# Nanobody design against an AB hydrolase-1 domain-containing protein

The target is an AB hydrolase-1 domain-containing protein from Eubacteriales.

Target sequence: MRNKQVIILVHGFNKNQSDMFTLKMHLIKLGYHCLTVNLPTRFGSLNDCTSVMKTQLEKLLSGVGYQKIHFVGHSMGGLIIRNYLANNSLPGLGRCVFISCPSKGSSLADKFCKLFPFITKILKSLNDLRVNALEIPNPKNTTNLEIGVIAGNKSNLLLGVFLKKENDGRVEVDSTKIETMTDFIIKPYGHKEIHYQPDTASLVDDFLLTGKFNSMR

Starting nanobody, numbered sequentially rather than by an antibody scheme: QVQLVETGGGLVQAGGSLRLSCAASGNISNIVVMGWFRQAPGKQRELVAAIISNGDTEYADSVKGRFTISRDNTKGSVYLQMNSLKPEDTAVYYCAALDLDGAGGLDLYWGRGTQVTVSS

Structure prediction before any mutation:
């Protein structure tokens, strides 16, 4: 079942591919072939990151035999995946799982832009992450892409004090939701820890296999 | 991970000067912005001046030409020279630092604040 299935793991804002290594290890133990990308999420815009990912995927997938290519993104990584799929056709596209992804934008990014109006000249992605700043089109070559959304609700980070609604210390639960999502689950984890948890990896596997989360996890 | 300590506040006559200092300690190598905010009684905390890691500075319109921000990147210290002070400059002044490589990956730290009082 999992043989010939590739998972592309996409890290979030101000991180690199190593932030995905724990999730990668869990998924490899489950039998997946996992690849990571390394994207300029500190100083690059959403479009900058998408362009770099396109180039890396062309190289990573060259000569790789696969039946399905799945995407799993953490935080901003989910937005990069959506932006990539809106602008590029990919043969064998499988399912997507977005973990703590600010799909509707981040009220925290709004707060920063108000405190430091100039900051988007340096941290370009903060402009992309503002509430209602982006409208990412549906993926180009599929009308039935199955998207699983995993949200955290443990506000255990310093900046979480600026968030009024249920959140993980960075991203509000409601902001993770996508109208066309196939399934949704909340886990009692913070933003920085959620993708490191073994049961998160199990939820990813359940969704990639069946299109549903196992709520007993 | 980053601690900020302000000094230099006090009481001064209108037209006078003060120099605020903010000492940063901890892991300071990845601070991208440092700055000063102020909060007068009954008002919202507002940006006064900021300095970016590339040396660029930003000022509130109300302080341009009177206040100067500077930074010692090697010590993580930031300074606010306040000249031609007015009674409306009376506030608690807070040092702030925006850090890129802390535990949160983007963290905002505040000092405890220092009182500046400008008498007429």
């Amino acid at each position: 079942m999992r043989n010939k299935q590739v998972i592309i793991l996409v890290h979030g804002f101000n991180k690199n591919q190593s932030d995905m290594f724990t999730l990668k290890m869990h998924l490899i133990k489950l039998g997946y072939h996992c690849l990571t990308v390394n994207l300029p999420t500190r100083f690059g815009s959403l479009n900058d990151c998408t362009s770099v990912m396109k180039t890396q995927l062309e190289k990573l997938l060259s000569g790789v035999g696969y039946q399905k290519i799945h995407f799993v993104g953490h935080s901003m990584g989910g937005l990069i995946i959506r932006n990539y799929l809106a602008n590029n056709s990919l043969p064998g596209l499988g399912r997507c799982v977005f973990i703590s992804c600010p799909s509707k934008g981040s009220s925290l990014a709004d707060k920063f832009c108000k405190l430091f109006p100039f900051i988007t000249k340096i941290l370009k992605s903060l402009n992309d992450l503002r509430v209602n700043a982006l409208e990412i089109p549906n993926p180009k070559n599929t009308t039935n892409l199955e998207i699983g959304v995993i949200a955290g609700n443990k506000s255990n980070l310093l900046l979480g004090v600026f968030l009024k609604k249920e959140n993980d210390g960075r991203v509000e639960v409601d902001s993770t939701k996508i109208e066309t999502m196939t399934d949704f689950i909340i886990k009692p984890y913070g933003h920085k820890e959620i993708h490191y948890q073994p049961d998160t990896a199990s939820l990813v596997d359940d969704f990639l296999l069946t299109g549903k989360f196992n709520s007993m996890r | 991970q980053v601690q900020l300590v302000e000094t230099g506040g006090g009481l001064v006559q209108a037209g006078g000067s003060l120099r605020l200092s903010c000492a940063a300690s901890g892991n300071i190598s990845n601070i991208v912005v440092m700055g000063w905010f102020r909060q007068a009684p009954g008002k919202q905390r507002e940006l006064v001046a900021a300095i970016i890691s590339n040396g660029d500075t930003e000022y509130a319109d109300s302080v341009k030409g009177r206040f100067t921000i500077s930074r010692d990147n090697t010590k993580g210290s930031v300074y606010l020279q306040m000249n031609s002070l007015k009674p409306e400059d009376t506030a608690v002044y807070y040092c702030a630092a925006l850090d890129l490589d802390g535990a949160g990956g983007l963290d905002l730290y505040w000092g405890r604040g220092t009182q500046v009082t400008v008498s007429s």

All structures and effects on binding here are computed predictions, not measurements.

## The CDR3 tip and the neighbouring loops

The first variant is G102->E, at a CDR3 glycine with no lasting contact with the target. Compared with the starting design, it produces looser predicted binding. The glutamate finds no partner either. Binder V33 gains target I119 and binder D101 a salt bridge to target K192, while binder L100 loses target F43 and binder G105 its backbone hydrogen bond to target N14. These mixed shifts do not clearly explain the result, and the starting sequence remains the working design.

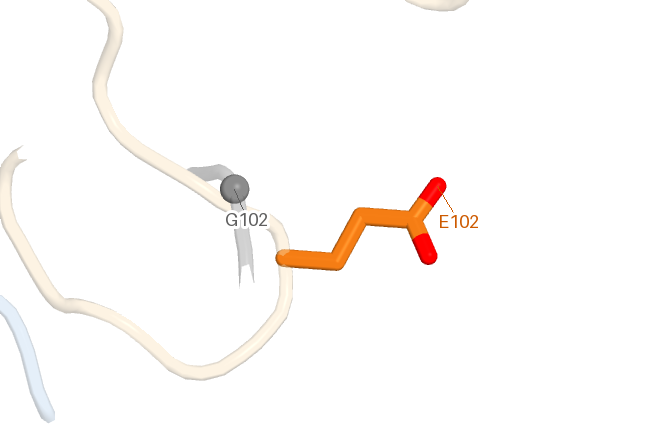
G102->E, with the old residue in gray and the new in orange; target residues, blue in the close-ups, are too distant to be drawn here. Dashes in these pictures mark polar contacts in a single prediction; the description keeps to bonds found in a majority of the models.

Next comes M34->V/I52->L/G102->E/A103->D. Binder M34 and G102 have no regular partners, I52 lies against target F118 and I122, and A103 has a backbone hydrogen bond to target K192. Once these replacements are in the sequence, predicted affinity is higher, and this becomes the working design. L52 keeps the isoleucine's partners, V34 stays out of contact, and E102 grazes target K15. D103 makes a salt bridge to target K192 and a backbone hydrogen bond to K15. An acid plausibly suits these lysines, but no single replacement can take the credit.

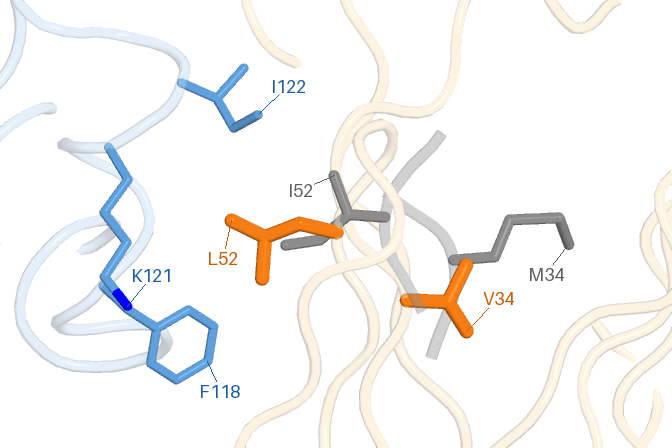
I52->L and M34->V, with target F118, K121 and I122.

In V33->A/G104->Q/L108->P, the valine starts against target F116 and I119, the glycine at the fringe of target F13, N14 and K15, and the leucine on target L115. According to the prediction, this variant binds far worse than the working design. A33 keeps only F116, Q104 brushes target L159, and P108 meets target F112 and F116. Binder D101 also loses its salt bridges to target R170 and K192. Thinner hydrophobic cover at position 33 may contribute, though the effects cannot be separated.

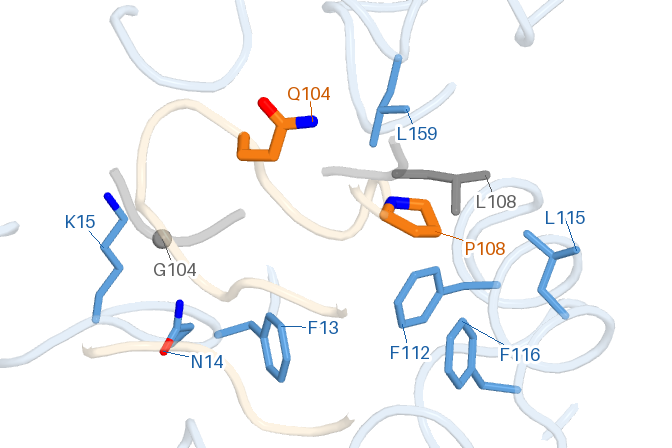
L108->P and G104->Q, with target residues including F112, L115, F116 and L159.

N30->Q/A50->D/D101->N/L108->G touches all three CDRs. N30 skims target R42, A50 sits against target F116 and F118, D101 pairs with target R170 and K192 and bonds to N14, and L108 rests on target L115. Relative to the working design, the set gives looser modelled binding. Q30 gains a hydrogen bond to R42, but D50 loses F118, N101 loses the salt bridges, and G108 has no stable contact. A carboxylate against aromatic rings is one likely cost.

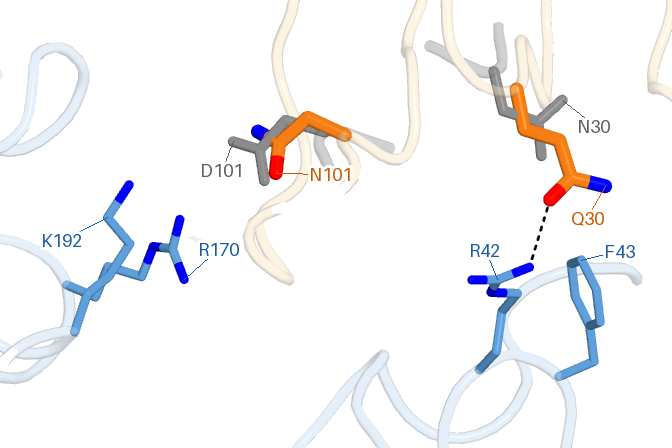
D101->N and N30->Q, with target R42, F43, R170 and K192.

L100->D replaces a leucine lying among target F13, N14, R42 and L123. With the aspartate in place, expected affinity is lower. D100 forms a hydrogen bond to N14 and a salt bridge to R42, but gives up F13 and L123. The new polar bonds apparently do not repay the lost nonpolar contact and the cost of stripping water from a charge.

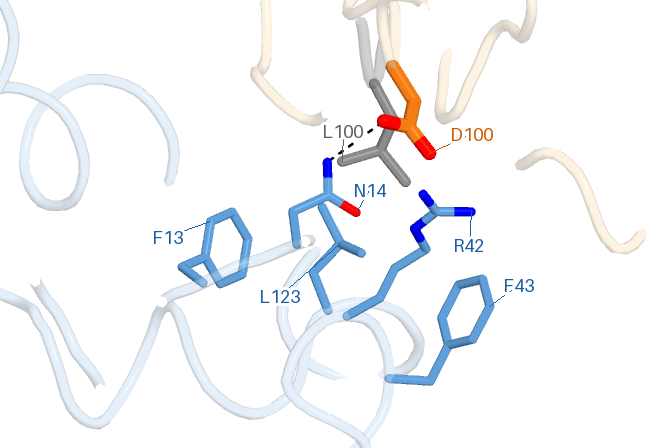
L100->D, with target F13, N14, R42, F43 and L123.

## CDR3 beside target L158 and L159

In D99->N/G104->Q/D107->S, binder D99 has no consistent partner, G104 is at the edge of target F13, N14 and K15, and D107 just reaches target L159. The prediction has this variant binding better than the working design, and all three replacements are carried forward. N99 and S107 engage no more than their predecessors. Q104 lies against target L158, hydrogen bonds to its backbone, and makes a backbone hydrogen bond with target R170. Binder D101 loses its salt bridges, so these seem dispensable. The glutamine is an attractive explanation, but it also appeared in a much poorer variant with different contacts, so any benefit probably depends on context.

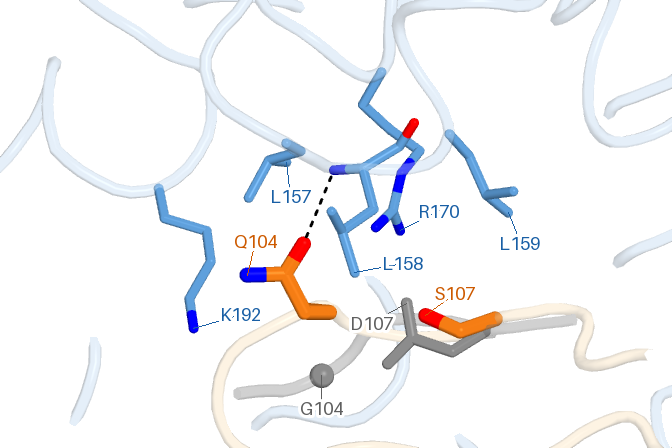
G104->Q and D107->S, with target L157, L158, L159, R170 and K192.

L108->P now comes alone, replacing the binder leucine that rests on target L115. Compared with the working design, it produces tighter predicted binding and is kept. P108 sits against target L159, and binder L52 gains target I119. Proline restricts the backbone and may hold this version of CDR3 in a shape that fits. Since Q104 and P108 are both tolerated here, suspicion for their earlier poor showing falls on V33->A, although positions 99 and 107 also differed then.

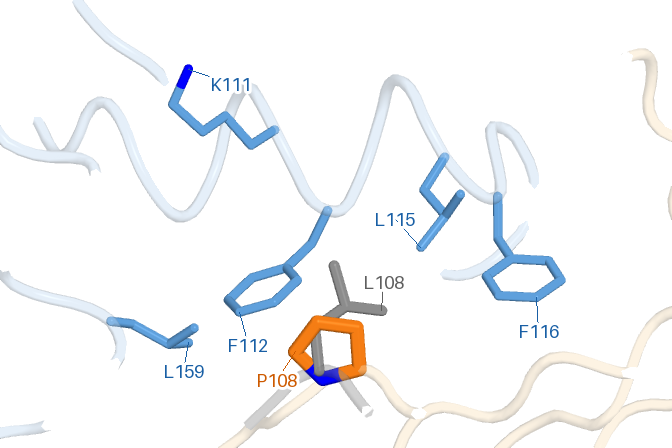
L108->P, with target K111, F112, L115, F116 and L159.

## The target surface from F112 to L126 and its borders

V33->L/A50->W/Q104->Y enlarges the valine on target F116 and I119, the alanine on target F116 and F118, and the glutamine on target L158. Once these are in, computed affinity is much lower. L33 keeps the same partners and W50 adds target P117, while Y104 leaves L158 for target K15 and D19. In the binder's framework, F37 loses target L115 and F116, and L47 loses F116 too. The added bulk may be propping the framework away from the target.

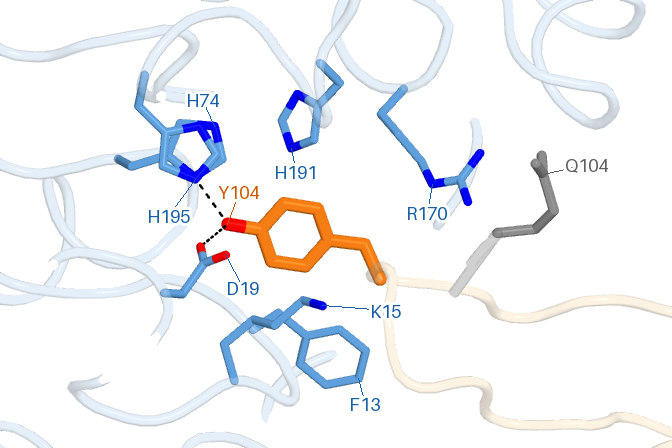
Q104->Y, with target residues including K15, D19 and R170.

L106->G removes a binder side chain that sits among target F112, L123 and L126. This variant is predicted to bind far worse than the working design. The glycine only grazes F112, and although binder L100 picks up target L123, binder V32, L52 and L98 each lose contact elsewhere. As a lone replacement, it is good evidence that the leucine anchors CDR3 in a hydrophobic hollow.

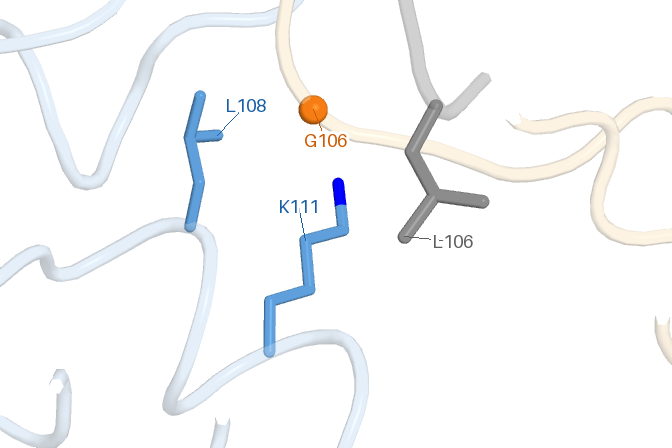
L106->G, with the target's own L108 and K111.

V33->L/A50->S/L52->F/L98->Q alters residues that share one surface. On the target, V33 touches F116 and I119, A50 touches F116 and F118, L52 spans F118, I119, K121 and I122, and L98 meets F112, F116 and I119. Against the working design, the combination gives much looser predicted binding. The nanobody cannot be placed reliably, so there are no new contacts to read. Added polarity and added bulk could each disturb so nonpolar a fit.

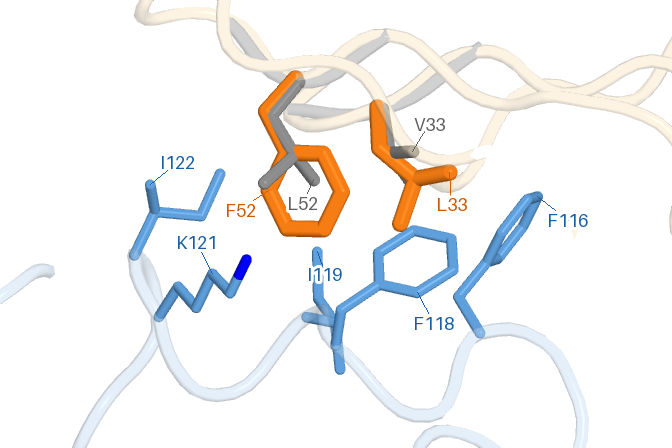
L52->F and V33->L laid onto the working design's pose, with target F116, F118, I119, K121 and I122.

P108->I exchanges the proline lying against target L159. With isoleucine there, modelled affinity is lower. I108 makes only glancing contact with target L115 and F116, and binder L52 loses target I119, the contact that arrived with the proline. Both leucine and isoleucine fall short here, which suggests that backbone shape matters more than hydrophobic bulk.

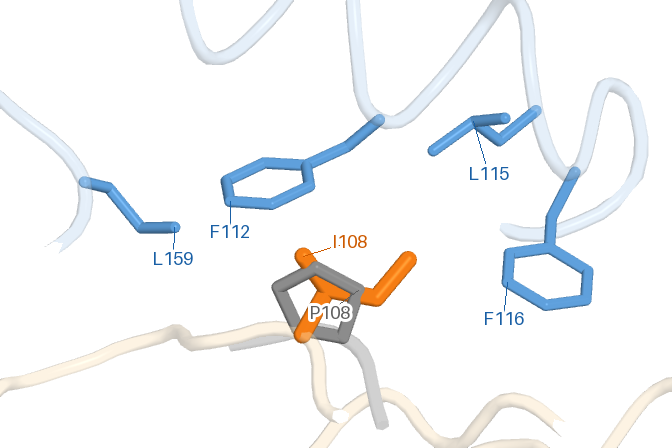
P108->I, with target F112, L115, F116 and L159.

V32->H/V33->W/Q104->Y puts rings where V32 touches target I119 and L123, V33 touches target F116 and I119, and Q104 touches target L158. According to the prediction, it binds far worse than the working design. No trustworthy arrangement of the complex emerges. Crowding where the valines sat is a reasonable guess, but no more than that.

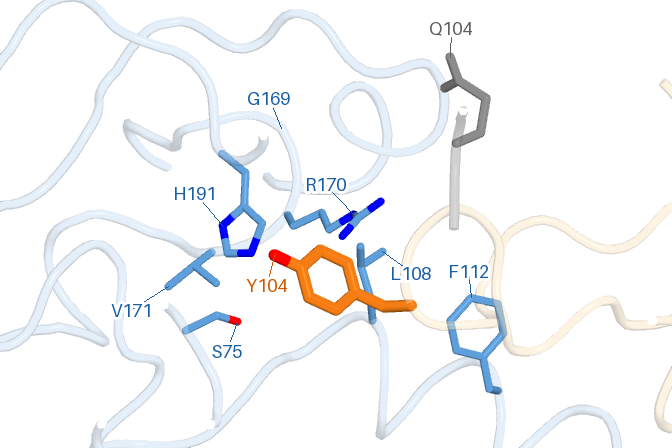
Q104->Y laid onto the working design's pose, with target residues including F112, R170 and H191.

L52->V shortens the CDR2 leucine that spans target F118, I119, K121 and I122. Compared with the working design, it produces much looser computed binding. V52 reaches only F118 and I122, binder L47 and A50 come off target F116, and binder V32 comes off target L123. The leucine's reach seems to help seat this whole face. The original isoleucine, also branched at the beta carbon, had the same partners as the valine.

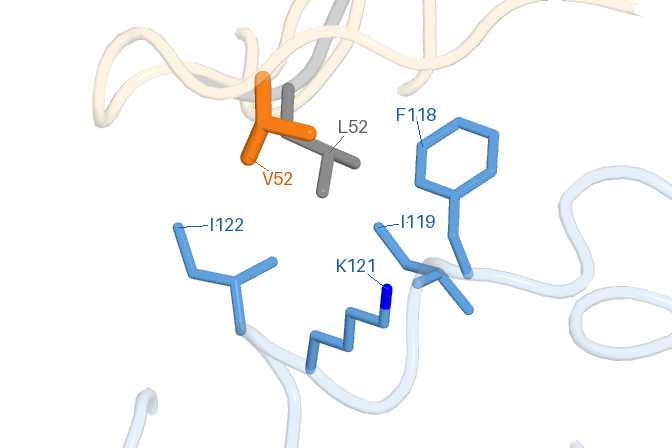
L52->V, with target F118, I119, K121 and I122.

## CDR3 and the CDR1 and CDR2 face

L100->V/E102->G/D103->F/Q104->L recasts the CDR3 tip. L100 lies on target F13, N14 and R42, E102 and D103 make backbone hydrogen bonds to target K192, and Q104 holds target L158. Once the four are in the sequence, predicted affinity is much lower. V100 touches target N14 and L123, F103 moves to target R170 and H191, and G102 and L104 make only faint contacts. Binder L47 and A50 also lose target F116. The loop appears to rearrange, perhaps unsettling the neighbouring face as it does.

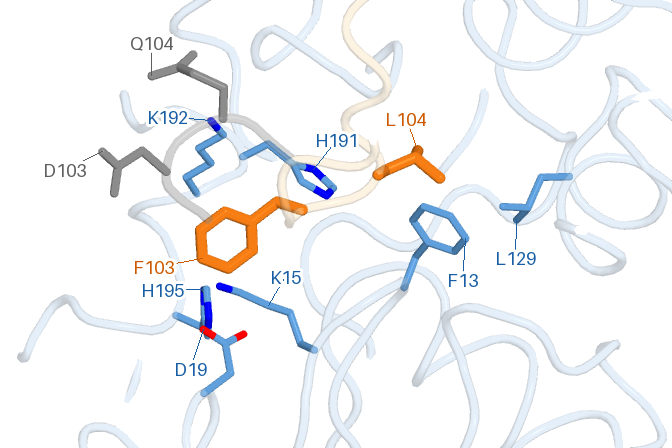
D103->F and Q104->L, with target residues including F13, L129, H191 and K192.

V33->I adds one carbon to the valine on target F116 and I119. The variant is predicted to bind about as well as the working design, which keeps its valine. I33 adds target F118, while binder L52 loses target I119 and K121. There seems to be room for a slightly larger side chain, with the gain offset at its neighbour.

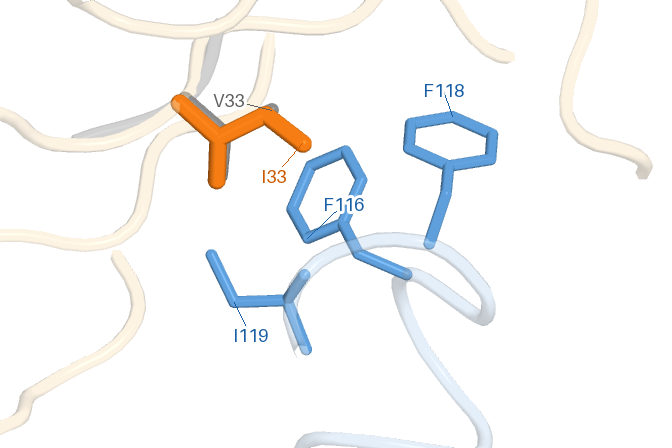
V33->I, with target F116, F118 and I119.

In L52->W/A96->W/Q104->I/P108->F, L52 starts on target F118, I119, K121 and I122, A96 at the margin of target F116, and Q104 and P108 on target L158 and L159 respectively. Set against the working design, these give far looser expected binding. The placement of the nanobody is too uncertain to assign contacts. Three large aromatic side chains may simply not fit, and the proline's restraint is gone as well.

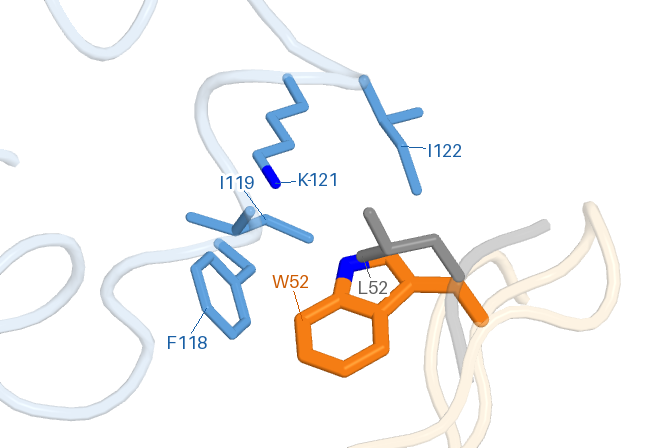
L52->W, with target F118, I119, K121 and I122.

V33->P/N99->D/Q104->L/P108->L changes the valine on target F116 and I119, an asparagine with no regular partner, and the residues on target L158 and L159. With these in place, computed affinity is much lower. P33 keeps the valine's partners and D99 remains unengaged. L104 shifts to target L157, with no amide to bond to the L158 backbone, and binder L108 returns to target L115. Losing the hold on L158 and L159 is a plausible cause, though proline might also strain CDR1.

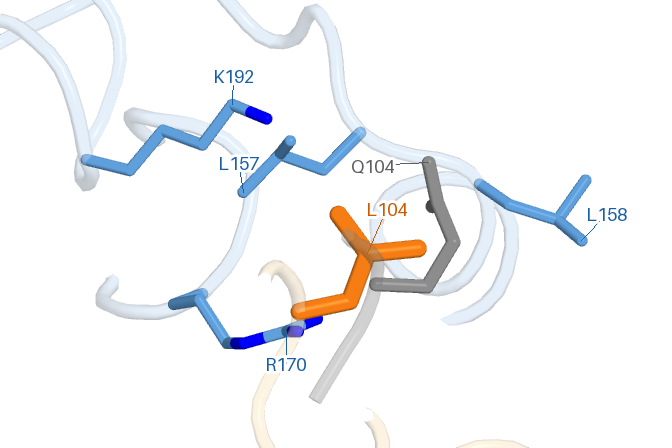
Q104->L, with target L157, L158, R170 and K192.

V32->F/N54->V/L106->M replaces the valine on target I119 and L123, the asparagine on target I122, and the leucine among target F112, L123 and L126. By the prediction, it binds far worse than the working design. The model settles on no dependable complex, so contacts cannot explain the drop. Both variants with a ring at position 32 behave this way, hinting at limited room, but neither isolates that change.

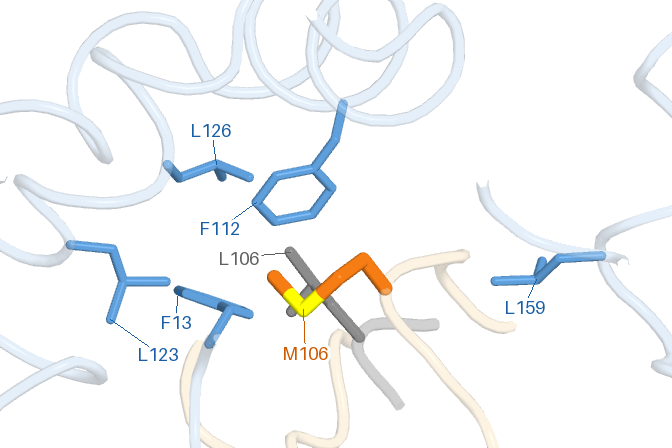
L106->M, with target F13, F112, L123, L126 and L159.

## The whole interface

The best design carries M34->V/I52->L/D99->N/G102->E/A103->D/G104->Q/D107->S/L108->P. It is predicted to bind far better than the starting nanobody, and its interface is modelled with confidence.

Final sequence: QVQLVETGGGLVQAGGSLRLSCAASGNISNIVVVGWFRQAPGKQRELVAAILSNGDTEYADSVKGRFTISRDNTKGSVYLQMNSLKPEDTAVYYCAALNLDEDQGLSPYWGRGTQVTVSS

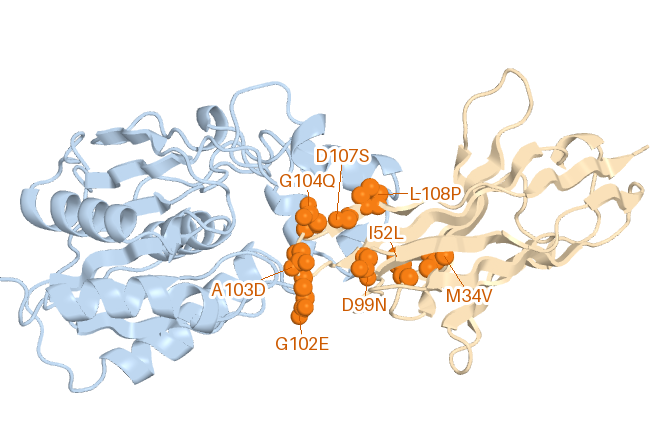
The final complex, with the target in pale blue, the binder in pale orange, and side chains that differ from the start as orange spheres.

The predictions favor a close hydrophobic fit over the target's F112 to L126 stretch, supplied by binder V32, V33, A50, L52, L98 and L106, with framework F37, L47 and W110 alongside. The clearest preferences are for leucine at 52 and 106, where cutting back the side chain costs heavily. Position 33 takes valine or isoleucine, and position 100 prefers leucine to aspartate, even beside target R42.

Near target L158 and L159, they favor proline at binder 108 over leucine or isoleucine. They also appear to favor glutamine at 104 and a CDR3 tip that hydrogen bonds to target K192, though that evidence comes from combined replacements. The changes to avoid, again judged from combinations, are large rings at binder 32, 33, 50 and 52 and polar groups at 50 and 98. In these predictions, an extra salt bridge is a poor trade for well-fitted nonpolar contact.